# Swapping side chains in a minibinder for UPF0311 protein RHA1_ro10221

The target is the bacterial UPF0311 protein RHA1_ro10221.

Target sequence: MKLIPEFSYTAELAEPQVVGPGPYGVRQVLPVTGGTVKGDRLSGTAAIGGGDWLLAGDDGFGRLDVRAQFNTDDGAVIYMSYQGLVEVTEAAASALTGGDSSTNFGDHYFVTTPRLECGDARYGWVNQTIFVGQGRITPGPVIEFQVFRVALQ

Starting binder: SGAAAFALIITYAEKKVKNLTSEEEAERLESLLEKAARKSGSSNPRAREILDRLLRQVRRWRRRNR

A model of the two together, with the target as the first chain:
């Protein structure tokens, strides 16, 4: 099996709506307000209406639960859903407070499992593809994901 | 957009406050939480409430472990 790069994206999020501590951890809902998608076969913007139903665990891991859609530059709509797991190390938390701190891909566990769906024939290949993603935190702070398709060879 | 930053900082702090082992760790955690609280401001009172609770826990630990 090989991981082949397909696209990267960043998401713009609204203020968290804090459900608060419940039986599974602290639940927060983060509405999507925008974002940028860049790749050789897929580029566009994130539409308003998606969200992350994030669960903050007391084990130092955040559990992402995302539904979103992209408008491609050539007029298609791609639905994306994913779960993710982010190990929030001290370095990652420090980068999240701003300044010059950052993390790179592989510095900590930050992995997602995207699924994509599209009815436009130009993007039909996404319907038969398993994706994985990884995240990093760059100055700003900005959270960026690189998404790969899983190829047989 | 500081929204994603707050959510993930809470994730770190919830675990760390339960596992403090030194004054240096507690000082760094308090400093991190104070920065996060300053960035939250008055625009998200529920987020501030969680941060203030965590700050009180760290400060209590520091007083008990002087």
């Amino acid at each position: 099996m090989k991981l082949i790069p397909e696209f990267s994206y960043t998401a713009e999020l609204a203020e968290p709506q804090v459900v608060g501590p419940g039986p599974y951890g602290v639940r927060q809902v983060l509405p999507v307000t925008g974002g940028t998608v860049k790749g050789d076969r897929l580029s566009g913007t994130a539409a308003i209406g998606g969200g992350d139903w994030l669960l903050a665990g007391d084990d130092g891991f955040g559990r992402l639960d995302v539904r979103a859609q992209f408008n491609t530059d050539d007029g298609a709509v791609i639905y994306m859903s994913y779960q993710g797991l982010v190990e929030v190390t001290e370095a990652a938390a420090s980068a999240l407070t701003g300044g010059d701190s950052s993390t790179n891909f592989g510095d900590h566990y930050f992995v997602t499992t995207p699924r994509l769906e599209c009815g436009d024939a130009r993007y039909g290949w996404v319907n038969q593809t398993i994706f994985v993603g990884q995240g990093r935190i760059t100055p700003g702070p900005v959270i960026e994901f690189q998404v790969f398709r899983v190829a047989l060879q | 957009s500081g929204a994603a930053a707050f959510a993930l900082i809470i994730t770190y702090a919830e675990k760390k406050v339960k596992n403090l082992t030194s004054e240096e760790e507690a000082e760094r955690l308090e400093s991190l939480l104070e920065k996060a609280a300053r960035k939250s401001g008055s625009s998200n009172p529920r987020a501030r409430e969680i941060l203030d609770r965590l700050l009180r826990q760290v400060r209590r630990w520091r007083r008990r472990n002087r």

All structures and outcomes here are computed, so any change in binding is a prediction rather than a measurement.

## Variant 1

Q: What does T11->V do in the binder's first helix?

A: It is predicted to stabilize the complex and becomes the running best. Valine keeps threonine's packing on target G60, F61 and V88, and adds A56 and G62. Replacing a hydroxyl with a methyl probably suits this largely nonpolar patch.

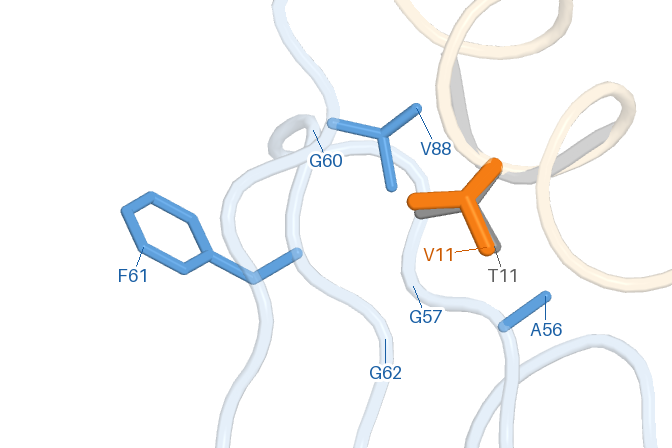
Binder T11->V near target A56, G60, F61, G62 and V88, with the old side chain gray, the new one orange and target residues blue. In every panel, a dashed line is a polar contact in that particular model; the discussion ignores those that don't recur across predictions.

## Variant 2

Q: Farther along that helix, what follows from K18->G?

A: Predicted stability is about the same, so the running best stays. Lysine forms a salt bridge with target D58, while glycine makes no lasting contact. That bridge appears dispensable.

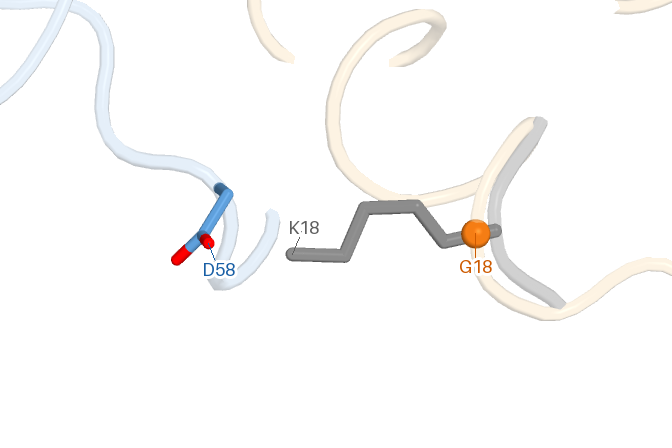
Binder K18->G with target D58.

## Variant 3

Q: How does K35->S in the binder's second helix fare?

A: The complex is predicted to be about as stable, and lysine stays. It rests against target T97, which the shorter serine only grazes, so this contact seems to contribute little.

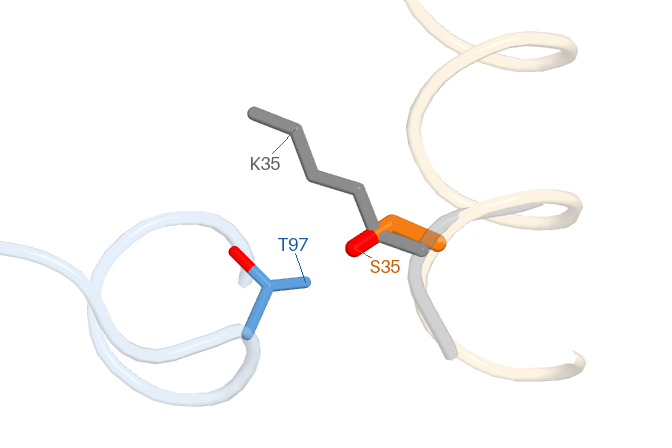
Binder K35->S beside target T97.

## Variant 4

Q: What is the effect of S42->T in a binder loop?

A: No real change is predicted, and the swap is dropped. Neither residue touches the target consistently, so the added methyl has no evident partner.

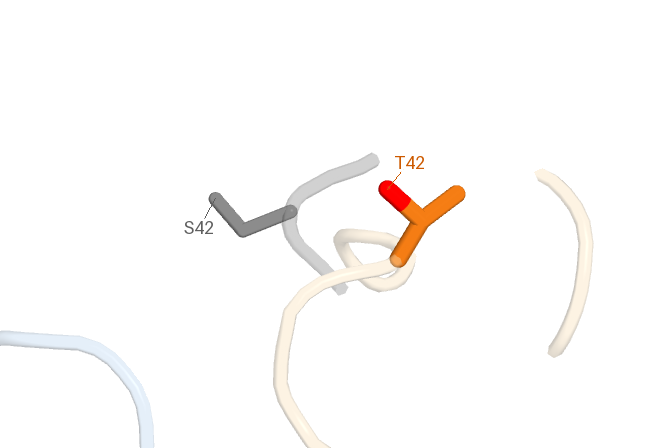
Binder S42->T, with the old binder overlaid on the new pose and no target residue near enough to draw.

## Variant 5

Q: What happens with binder K35->R?

A: This is predicted to be neutral, leaving the running best in place. Arginine preserves the charge but, like serine, hardly reaches target T97, supporting the idea that this contact is optional.

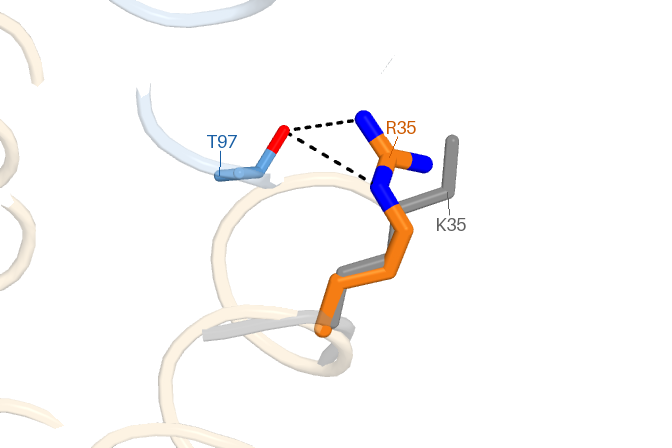
Binder K35->R next to target T97.

## Variant 6

Q: How does A5->V, in the binder's opening loop, affect the complex?

A: Predicted stability holds level, so alanine remains. Valine retains the packing on target L96 and reaches P141. Meanwhile, binder I9 gains target A93 and binder L8 loses target L54, changes that may offset each other.

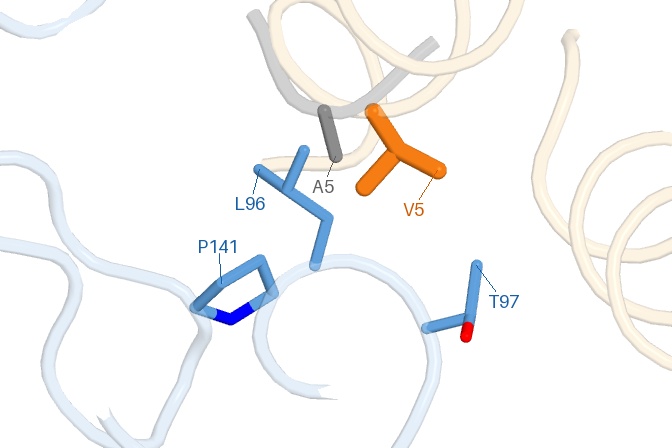
Binder A5->V with target L96, T97 and P141.

## Variant 7

Q: What comes of combining binder K15->R, R28->K and L32->N?

A: The set is predicted to destabilize the complex and is discarded. Position 15 still lies against target D59 and G60, and position 28 keeps its salt bridge to target E90. Asparagine at 32 gives up leucine's packing on target A93 and only brushes T97. That loss may matter, but this variant cannot separate the swaps.

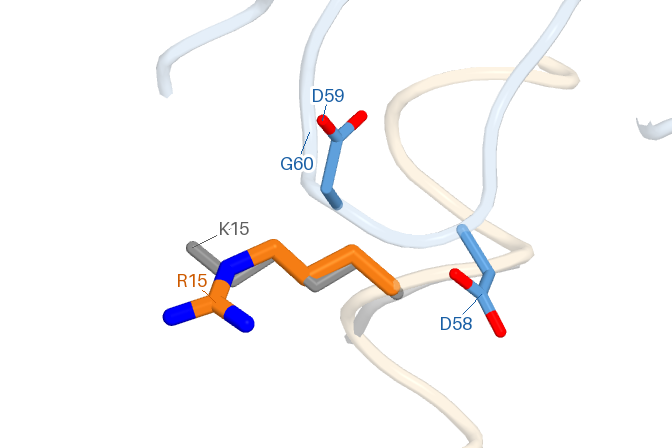
Binder K15->R with target D58, D59 and G60.

## Variant 8

Q: What do binder A5->I, A7->T and V11->N do together?

A: They are predicted to destabilize the complex, and none is kept. I5 still touches target L96, while T7 trades packing on target L30 for V26 and Q28. N11 hydrogen-bonds to the backbone of target A56 and G57 but loses valine's packing on G60, F61, G62 and V88. The binder also shifts, losing contacts with target L13, D59 and P141. A polar residue at 11 may fit poorly, though no swap is isolated.

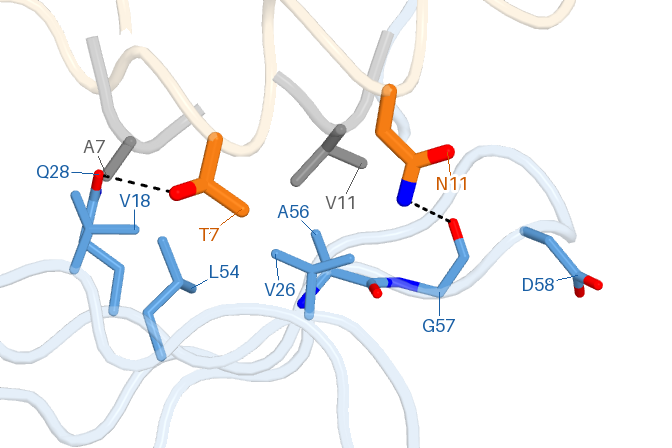
Binder V11->N and A7->T near target V26, Q28, A56 and G57.

## Variant 9

Q: What does A4->Q change in the binder's opening loop?

A: Predicted stability barely moves, and alanine stays. It skims target L13, L30 and I143, whereas glutamine packs against L13 and I143. A polar side chain may gain little from such greasy neighbors.

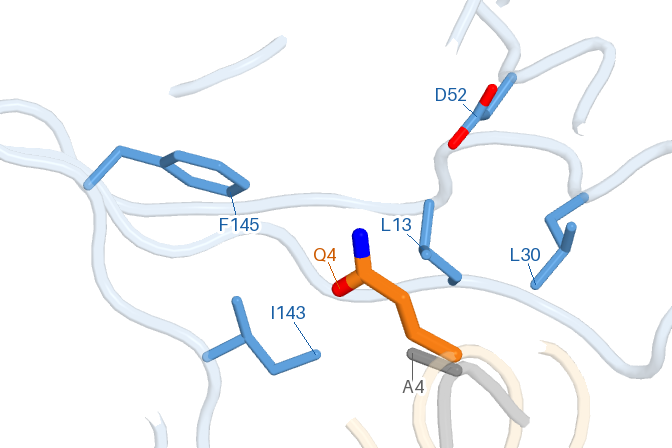
Binder A4->Q near target L13, L30 and I143.

## Variant 10

Q: What is the outcome of L32->I in the binder's second helix?

A: Isoleucine is predicted to stabilize the complex and joins V11 in the running best. Both isomers pack on target A93 and T97. Elsewhere, binder Y12 gains a hydrogen bond to target E90, and binder L8 loses target L54. The different branching may seat the binder better against this target helix.

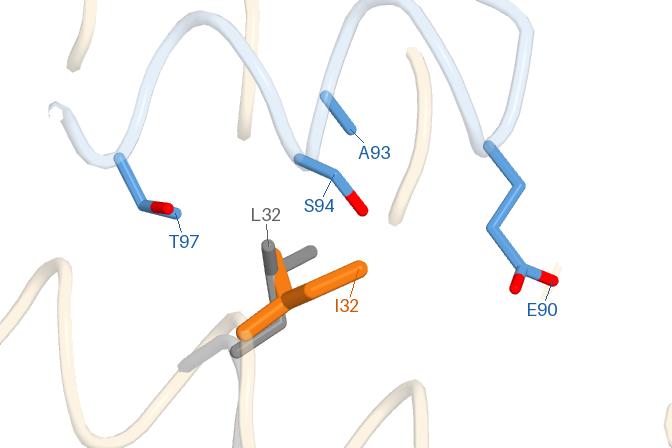
Binder L32->I with target E90, A93, S94 and T97.

## Variant 11

Q: How does R46->V in the binder's third helix turn out?

A: It is predicted to destabilize the complex and is set aside. Arginine packs on target V18, while valine only grazes V18 and G20. Binder N44 also loses its hydrogen bond to the backbone of target P16. In this setting, the shorter side chain may loosen that edge of the interface.

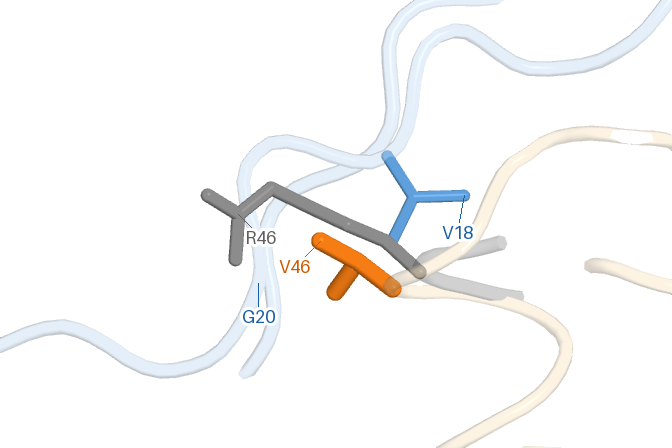
Binder R46->V beside target V18 and G20.

## Variant 12

Q: What results from I10->F in the binder's first helix?

A: The swap is predicted to destabilize the complex severely, so isoleucine stays. It only brushes target Q28, and phenylalanine has no persistent target contact, which hardly explains so large a loss. The ring might disturb the binder's own packing.

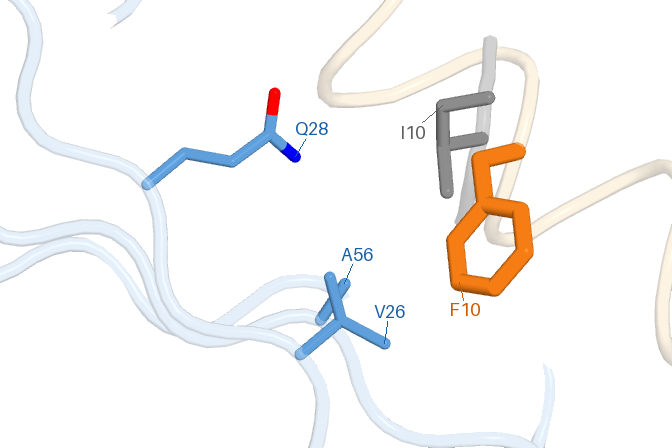
Binder I10->F near target V26, Q28 and A56.

## Variant 13

Q: What about I9->D at the neighboring binder position?

A: A large destabilization of the complex is predicted, and the swap is dropped. Aspartate replaces isoleucine's packing on target L96 and T97 with a hydrogen bond to T97. The binder's Y12 loses its bond to target E90, and its I32 loses target A93. A charge probably substitutes poorly for nonpolar packing here.

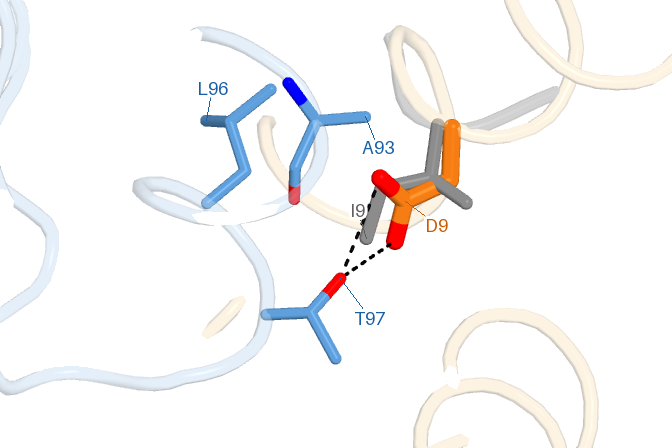
Binder I9->D with target A93, L96 and T97.

## Variant 14

Q: What does E14->N do in the binder's first helix?

A: Predicted stability is essentially unchanged, as is the running best. Glutamate barely reaches target V26 and G57, while asparagine leans on target D58. Removing the negative charge and adding this contact apparently achieves little.

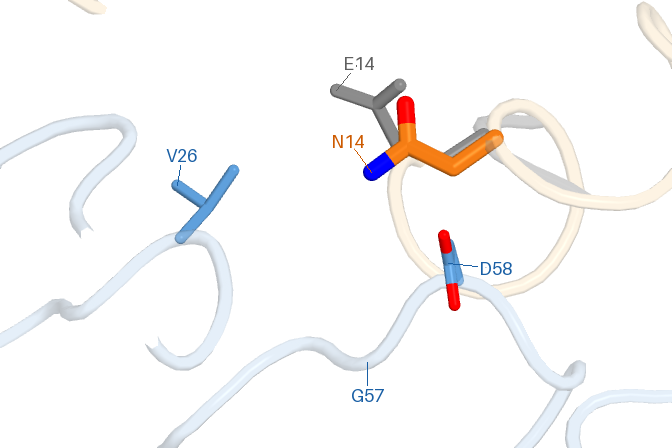
Binder E14->N near target V26, G57 and D58.

## Variant 15

Q: How does binder I9->R compare with the running best?

A: Arginine is predicted to destabilize the complex and is not adopted. It hydrogen-bonds to the backbone of target L96 but gives up isoleucine's packing on L96 and T97. Binder K16 gains a salt bridge to target E90, yet packing on target T89, E90 and A93 is lost. With either charge faring worse, position 9 seems to need a nonpolar side chain.

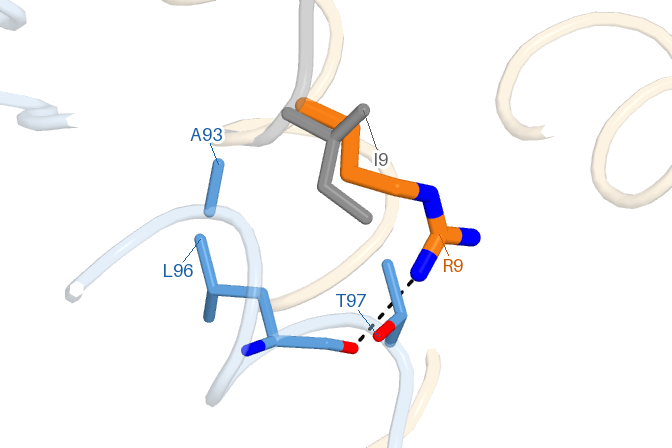
Binder I9->R beside target A93, L96 and T97.

## Variant 16

Q: What does binder K15->R do by itself?

A: It is predicted to destabilize the complex, so lysine remains. Both residues lie against target D59 and G60, and the contacts do not explain the decline. This swap may also have contributed to the result of variant 7.

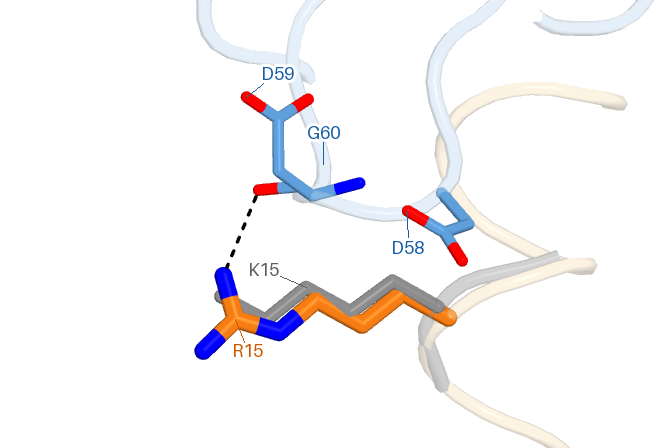
Binder K15->R next to target D58, D59 and G60.

## Variant 17

Q: What follows from binder R46->K?

A: The prediction is about even, and the running best is retained. Lysine packs on target V18 just as arginine does, so either long side chain seems adequate.

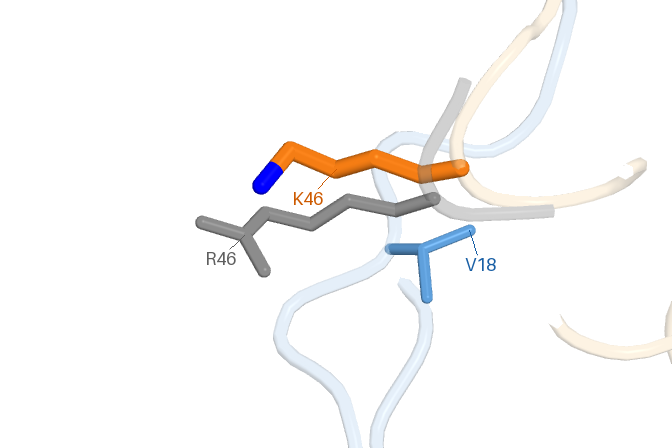
Binder R46->K with target V18.

## Variant 18

Q: How do binder E14->K, N44->Q and R46->V fare together?

A: The combination is predicted to stabilize the complex and becomes the running best. K14 forms a salt bridge with target D58, which glutamate could not. Q44 keeps asparagine's hydrogen bond to the backbone of target P16, while V46 gives up V18 and only skims target V19, G20 and P21. The backbones of binder A4 and F6 gain hydrogen bonds to target Q28, though binder V11 loses target F61 and G62.

R46->V alone was unfavorable and lost the P16 bond, so its effect may depend on its neighbors. The salt bridge and the preserved bond are plausible contributors, but neither is tested separately.

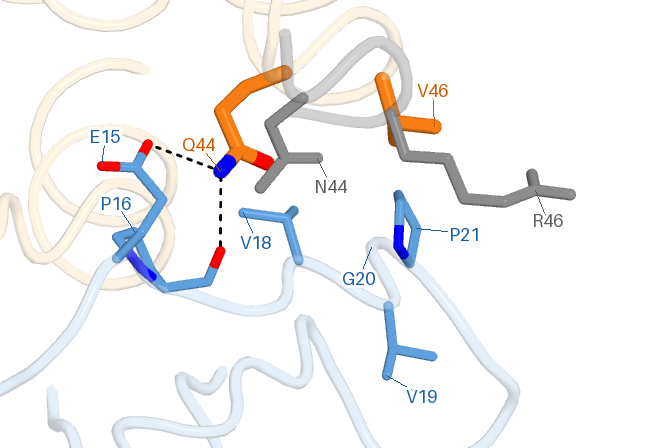
Binder N44->Q and R46->V near target P16, V18, V19, G20 and P21.

## The overall best

Variant 18 is the overall best, carrying T11->V, L32->I, E14->K, N44->Q and R46->V. It is predicted to form a far more stable complex than the starting binder, with a confidently modelled interface.

Final binder: SGAAAFALIIVYAKKKVKNLTSEEEAERLESILEKAARKSGSSQPVAREILDRLLRQVRRWRRRNR

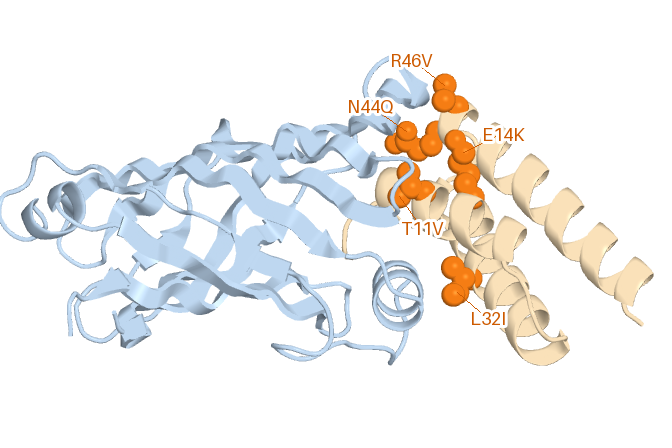
The whole final complex, with the target pale blue, the binder pale orange and side chains that differ from the start as orange spheres.

## What this target wants

The predictions favor a largely nonpolar center. Binder L8 packs on target L54, V86, V88 and L96, with I9 also on L96. Binder V11, preferred to threonine, covers target V26, A56, G57 and G60. Along the target's helix, binder Y12 lies against residues V88 to E90 and A93, while binder I32, preferred to leucine, meets A93 and S94.

Around this center, the favored design pairs positive charges with target acids: binder K14 with D58, and binder R28 with E90. Target Q28 bonds to the binder's backbone at A4, F6 and A7, and binder Q44 bonds to the backbone of target P16. These features are present in the best model, though their separate contributions are unknown.

The predictions argue against a charge at binder position 9, phenylalanine at 10, arginine at 15 and valine at 46 without accompanying swaps. Asparagine at 11 or 32 is suspect, but appears only in combinations. Binder positions 4, 5, 18, 35 and 42 tolerate the single swaps tried, with no predicted gain.